# A minibinder against a Chitinophaga immunity protein 40 domain

The binder covered a largely hydrophobic surface of short strands, loops and an adjoining helix on an immunity protein 40 domain-containing protein from Chitinophaga. All structures and binding effects here were computed, and none were measured.

Target sequence: MKLVGFIKELDNYDWASPLCNELGEESNAEELVNNIISYLEKGKLILGWMGYFVDLRTQDPIAPHAFLTDGVWVWPSYYLYYLKMYPQYKLDNSFINYLREKNFVIGEILNEDAILNEFIEKLKN

Starting binder, 78 residues: SEMKVSEEGDKLKVEYKDKTVYLYIDDGYLIQQQGNAIFELFKFKGEVNYTVKRHKDYLSINFFDDEDEFTVRFYIEN

A model of the two together, with the target as the first chain:
Amino acid sequence: MKLVGFIKELDNYDWASPLCNELGEESNAEELVNNIISYLEKGKLILGWMGYFVDLRTQDPIAPHAFLTDGVWVWPSYYLYYLKMYPQYKLDNSFINYLREKNFVIGEILNEDAILNEFIEKLKN
Amino acid sequence: SEMKVSEEGDKLKVEYKDKTVYLYIDDGYLIQQQGNAIFELFKFKGEVNYTVKRHKDYLSINFFDDEDEFTVRFYIEN
Repeated sequence: MKLVGFIKELDNYDWASPLCNELGEESNAEELVNNIISYLEKGKLILGWMGYFVDLRTQDPIAPHAFLTDGVWVWPSYYLYYLKMYPQYKLDNSFINYLREKNFVIGEILNEDAILNEFIEKLKN
Repeated sequence: SEMKVSEEGDKLKVEYKDKTVYLYIDDGYLIQQQGNAIFELFKFKGEVNYTVKRHKDYLSINFFDDEDEFTVRFYIEN
């Protein structure tokens, strides 16, 4: 499984990038962002806890403490929030190319237990 | 101790230690509410039902209608 949208200050994982590194100089195309958001909204929740994430600047609640998948990629619940609220949020080219190949259509997810187990192992490191 | 699940009106109430979460349907949206924090998790088009399953390390709540489903999972924190 592959990972996208993780912010170090929110998840505190060693392999995640700081927010400042995830903001670019150019705004994303609105149509592209809307397509990504529509796709992500159809993800399956595979892991969560009671609790929630907050916006790093405002401390406002933004997303439940949860992680989602499409069967290949895993993303945090707050990824949609940062895509919506930060027009200069950098897009992962590998993820975008993957979505384009699928025409932004999420397929049936049959391997969620396998993805969860792989993700849990990643969190231990 | 374990997570307590009860019904409070039209809402599912989940309690663990000092945390409380409400899960309910409002205008088709599956809502997760913690105090003043309110999250729209999924949009259902039909009449939503649910099942609750307990696992060793987490609580699972499957919300569904005729076409779609959405599962909420709450893992036990250390």

Each round made substitutions in the best design so far.

## The Pro61 patch and the Leu45 strand

Round 1 tried F39L, where binder Phe39 lay against target Tyr52 and Pro61 through Pro64. Checked in silico, it looked like a downgrade. Leucine kept the other contacts but lost Tyr52, suggesting that the ring's reach mattered.

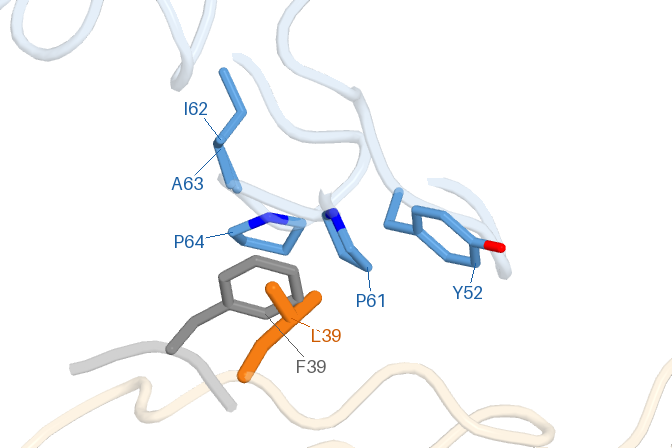
F39L beside target Tyr52 and Pro61 through Pro64, with the old side chain gray, the new one orange and target residues blue. Here and below, any dashes link polar atoms that lie close in one sampled model; the text counts only contacts that most of the models share.

Round 2 tried R73L. Binder Arg73 touched target Leu45, hydrogen-bonded to the Ile46 backbone and formed a salt bridge with Glu112. Against the best design so far, the variant won on predicted affinity and was kept. Leucine rested on Leu45 and Ile46, and this hydrophobic contact may have outweighed the polar bonds in that pose.

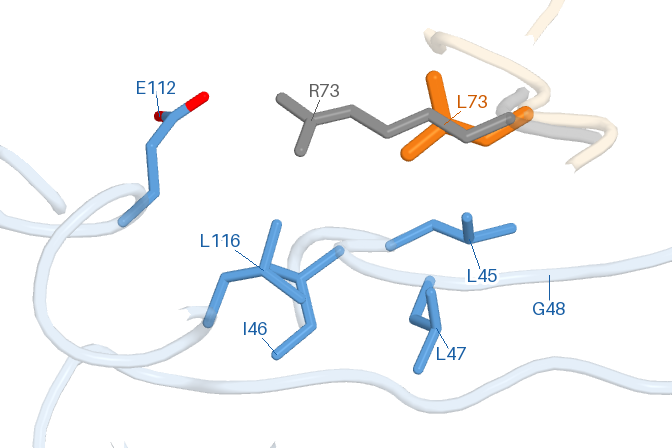
R73L beside target Leu45 through Gly48, Glu112 and Leu116.

Round 3 tried T71V, where binder Thr71 grazed target Leu45. Predicted affinity stood about level with that of the best design so far, so threonine stayed. Valine was equally peripheral, probably leaving little to gain from removing the hydroxyl.

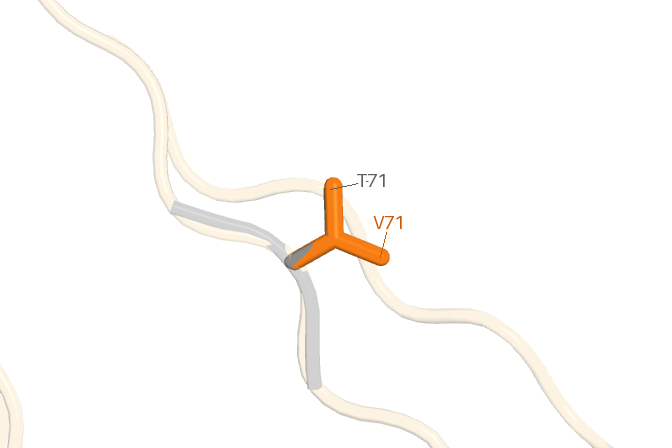
T71V, with no target residue near enough to draw.

## Trp49, Met50 and the neighboring patch

Round 4 combined F74M/E77S. Binder Phe74 lay on target Trp49 and Met50, and Glu77 on Trp49. Predicted binding suffered badly, and the pair was dropped. The variant had no reliable pose, and neither substitution could be blamed individually.

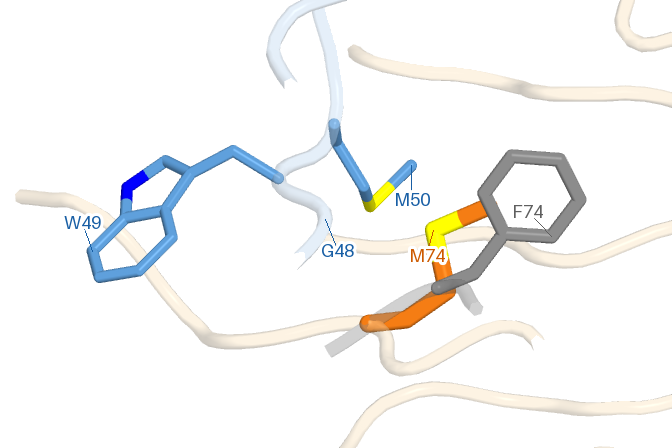
F74M beside target Gly48, Trp49 and Met50.

Round 5 tried E77M alone, again where binder Glu77 met target Trp49. In silico, it looked like a large downgrade. Methionine still touched Trp49, but binder Tyr75 no longer did. A nonpolar side chain perhaps disturbed the arrangement around the indole ring.

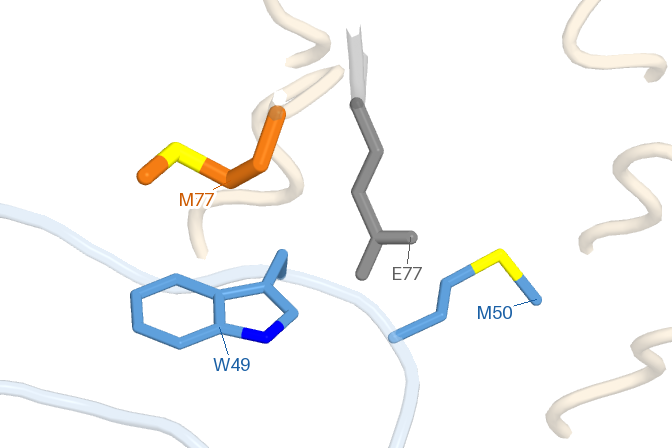
E77M beside target Trp49 and Met50.

Round 6 tried F39I, replacing the binder ring that spanned target Tyr52 and Pro61 through Pro64. The variant lost heavily on predicted affinity and had no dependable pose. Together with F39L, this suggested that a smaller aliphatic side chain could not stand in for the broad, flat ring.

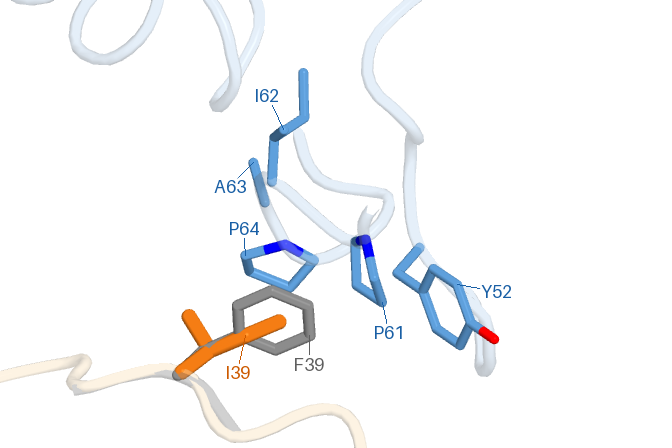
F39I, laid onto the earlier design's pose, beside target Tyr52 and Pro61 through Pro64.

Round 7 tried E15Y, where binder Glu15 only brushed target Met50. Computed affinity stood about level, and the change was not kept. Tyrosine found no lasting contact, while binder Lys19 lost its hydrogen bond to the Met50 backbone, apparently at little cost.

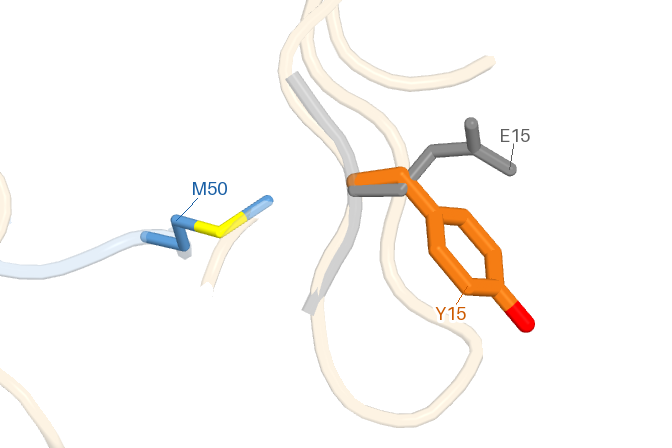
E15Y near target Met50.

Round 8 tried Q34N. Binder Gln34 touched target Tyr52 and hydrogen-bonded to the Gly51 backbone. Predicted binding improved, and Asn34 was carried forward. The shorter amide stayed on Tyr52 and bonded to the Met50 backbone instead, while binder Lys19 lost its bond there and Ala37 left Tyr52. Asparagine may simply have fitted this loop more closely.

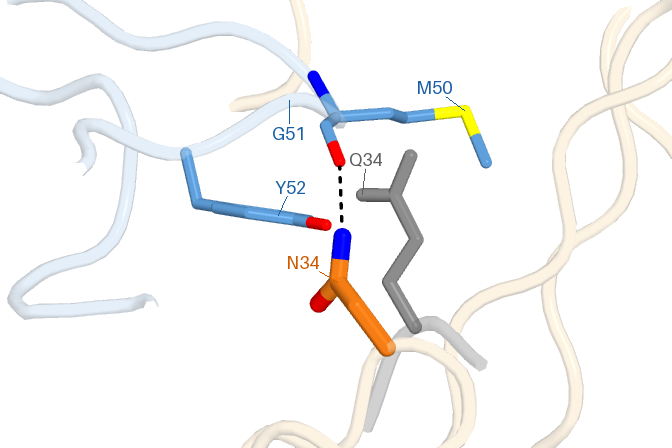
Q34N beside target Met50, Gly51 and Tyr52.

## The periphery and the central strand

Round 9 tried D26E, where binder Asp26 had no persistent target contact. Checked in silico, it looked like a wash and was set aside. Glutamate carried the same charge and made no steady contact either.

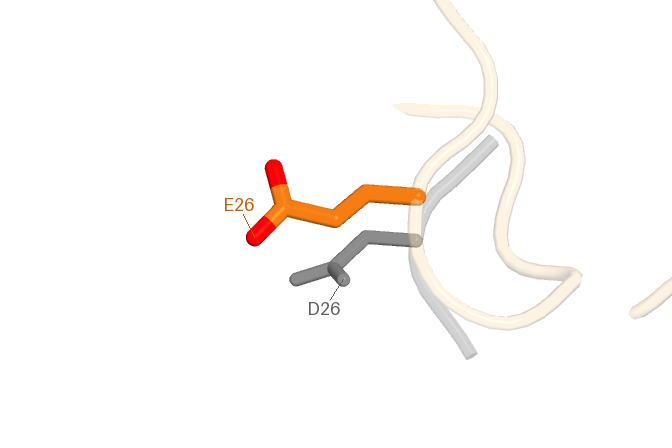
D26E, with no target residue near enough to draw.

Round 10 combined L41V/F74N. Binder Leu41 skimmed target Pro64, and Phe74 covered Trp49 and Met50. Against the best design so far, the variant lost heavily on predicted affinity. Val41 had no steady contact, and Asn74 only grazed Gly48, Trp49 and Met50. Losing the ring over these hydrophobic residues was the likelier cause, though it was not isolated.

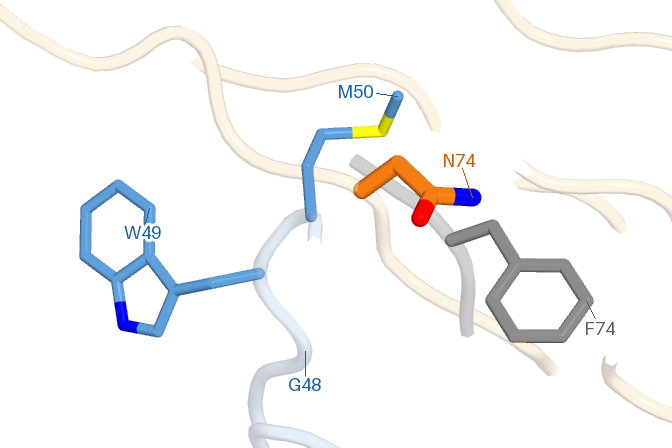
F74N beside target Gly48, Trp49 and Met50.

Round 11 combined H55N/L73R. Binder His55, in a loop, made no steady contact, and Leu73 rested on target Leu45 and Ile46. Predicted affinity stood above that of the best design so far, and both were kept.

Asn55 also stayed off the target. Arg73 regained its bonds to Ile46 and Glu112, and now also lay on Leu47 and Leu116 and paired backbones with Gly48. Binder Asp57 reached target Ile120, although Lys56 approached the like-charged Lys124 and Asn34 lost its Met50 bond. A different seating might explain why arginine suited this design after leucine had won earlier, but neither substitution could be credited alone.

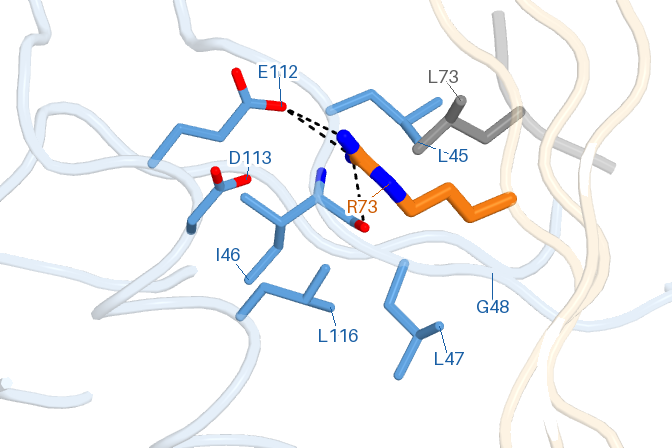
L73R beside target Leu45 through Gly48, Glu112, Asp113 and Leu116.

## Around the Trp49 to Tyr52 loop

Round 12 tried E77L, where binder Glu77 now hydrogen-bonded to target Trp49. Predicted binding suffered sharply. Leucine hardly reached Trp49, and binder Asp57 lost both its Ile120 contact and a salt bridge to target Lys124. Like methionine, leucine lacked the carboxylate that probably suited the indole NH.

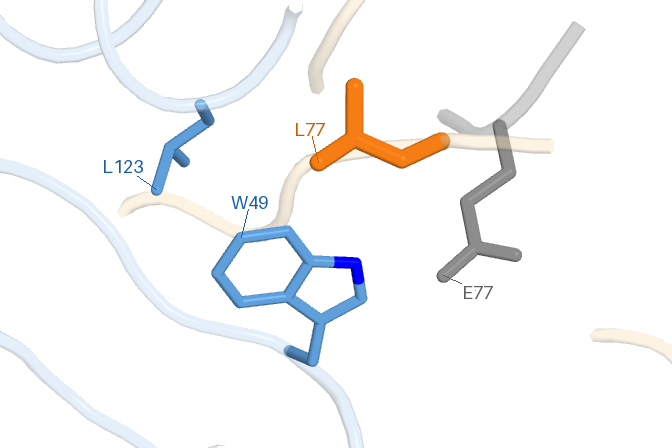
E77L near target Trp49 and Leu123.

Round 13 tried K19F, where binder Lys19 lay along target Met50. In silico, it looked like a major downgrade. Phenylalanine touched Met50 and Gly51, but binder Ala37 left target Tyr52 and Asp57 left Ile120. The bulky ring may have shifted the binder.

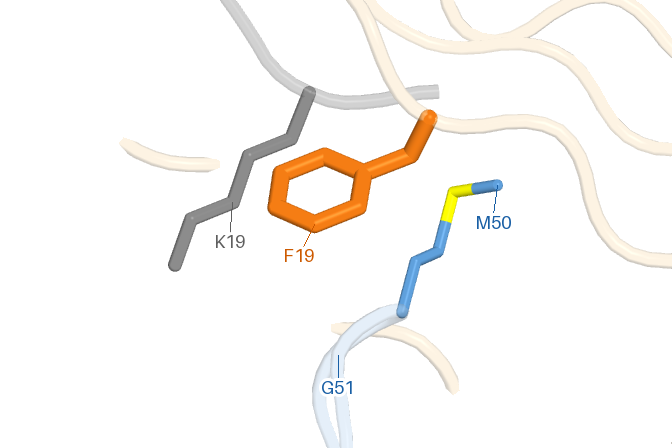
K19F beside target Met50 and Gly51.

Round 14 tried K19L at the same binder contact with target Met50. This variant lost on predicted affinity, though less severely. Leucine kept that contact, but binder Asp57 and Tyr75 both came off target Ile120. Lysine's slender, flexible chain perhaps covered Met50 without pulling the binder from the helix.

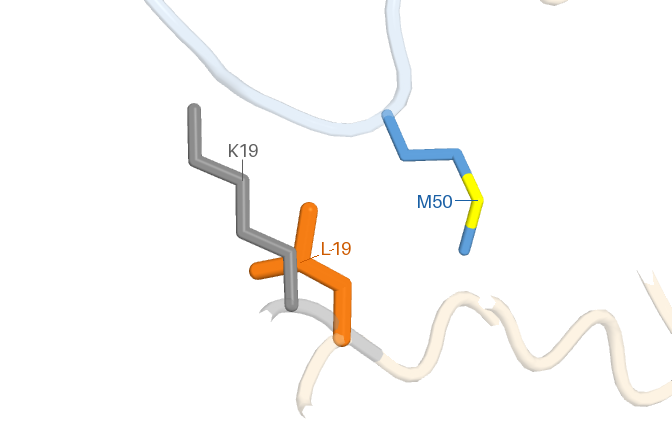
K19L beside target Met50.

Round 15 combined A37Y/F70M. Binder Ala37 touched target Tyr52 and Pro61, and Phe70 touched Leu45. Computed affinity stood about level, so neither was adopted. Both replacements kept the same partners, while binder Met3 left target Met50. These sites may have been tolerant, or the effects may have canceled.

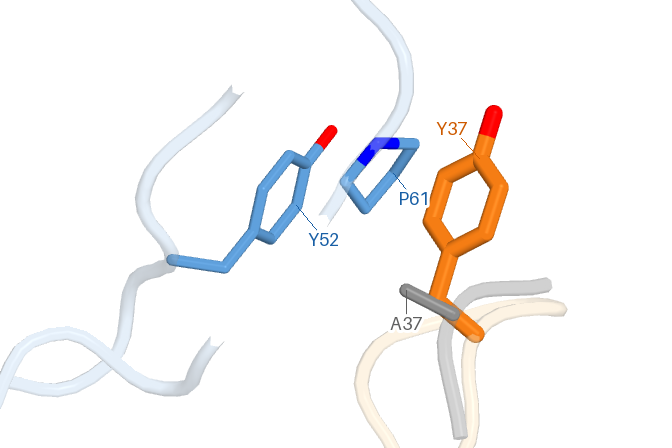
A37Y beside target Tyr52 and Pro61.

Round 16 combined N34T/Y75L. Binder Asn34 touched target Tyr52, while Tyr75 lay on Leu47, Trp49, Ile120 and Leu123 and paired backbones with Gly48. Predicted binding suffered, and the pair was dropped. Thr34 kept Tyr52, and Leu75 lost only Leu123, but binder Phe39 left target Pro61 and Glu77 lost its Trp49 bond. Leucine's shorter reach was a plausible cause, though not an isolated one.

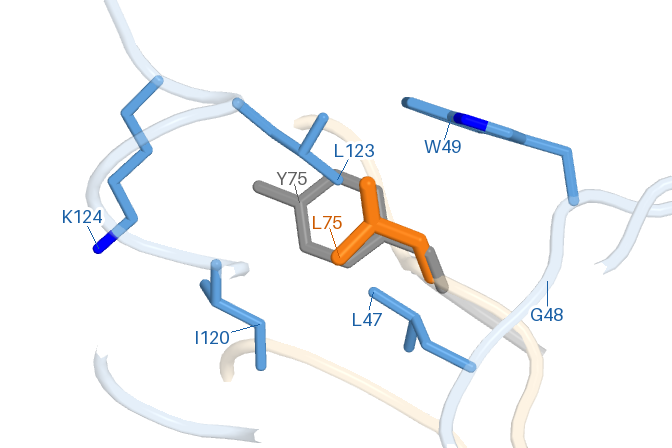
Y75L beside target Leu47, Gly48, Trp49, Ile120, Leu123 and Lys124.

## The interface as a whole

The best design came from round 11 and differed from the start only by Q34N/H55N, since position 73 had returned to arginine. It had a confidently modeled interface and was predicted to bind far better than the start.

Final binder: SEMKVSEEGDKLKVEYKDKTVYLYIDDGYLIQQNGNAIFELFKFKGEVNYTVKRNKDYLSINFFDDEDEFTVRFYIEN

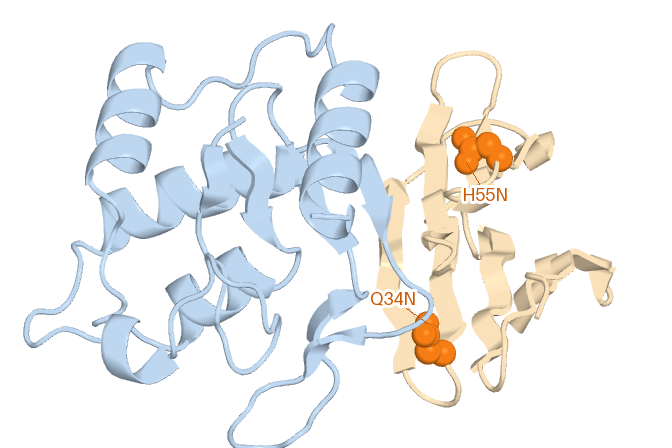
The final complex, with the target pale blue, the binder pale orange and side chains that differ from the start as orange spheres.

The predictions favored aromatic rings on the target's hydrophobic patches: binder Phe39 across Tyr52 and Pro61 through Pro64, Phe74 over Trp49 and Met50, and Tyr75 between the strand and the helix. The evidence was firmest for Phe39, as the other two changed only in combinations. In the final model, binder Met3, Val14, Tyr16 and Val21 also surrounded target Met50, while Asp57 and Tyr58 met the helix.

At the edges, the predictions favored polar binder residues: Glu77 at target Trp49, Lys19 along Met50 and Asn34 by Tyr52. Binder position 73 depended on context, taking leucine against target Leu45 and Ile46 or, alongside Asn34 and Asn55, arginine reaching Glu112. The predictions argued against removing the central rings or making positions 19 and 77 hydrophobic, and showed little gain from the peripheral changes at 15, 26 and 71.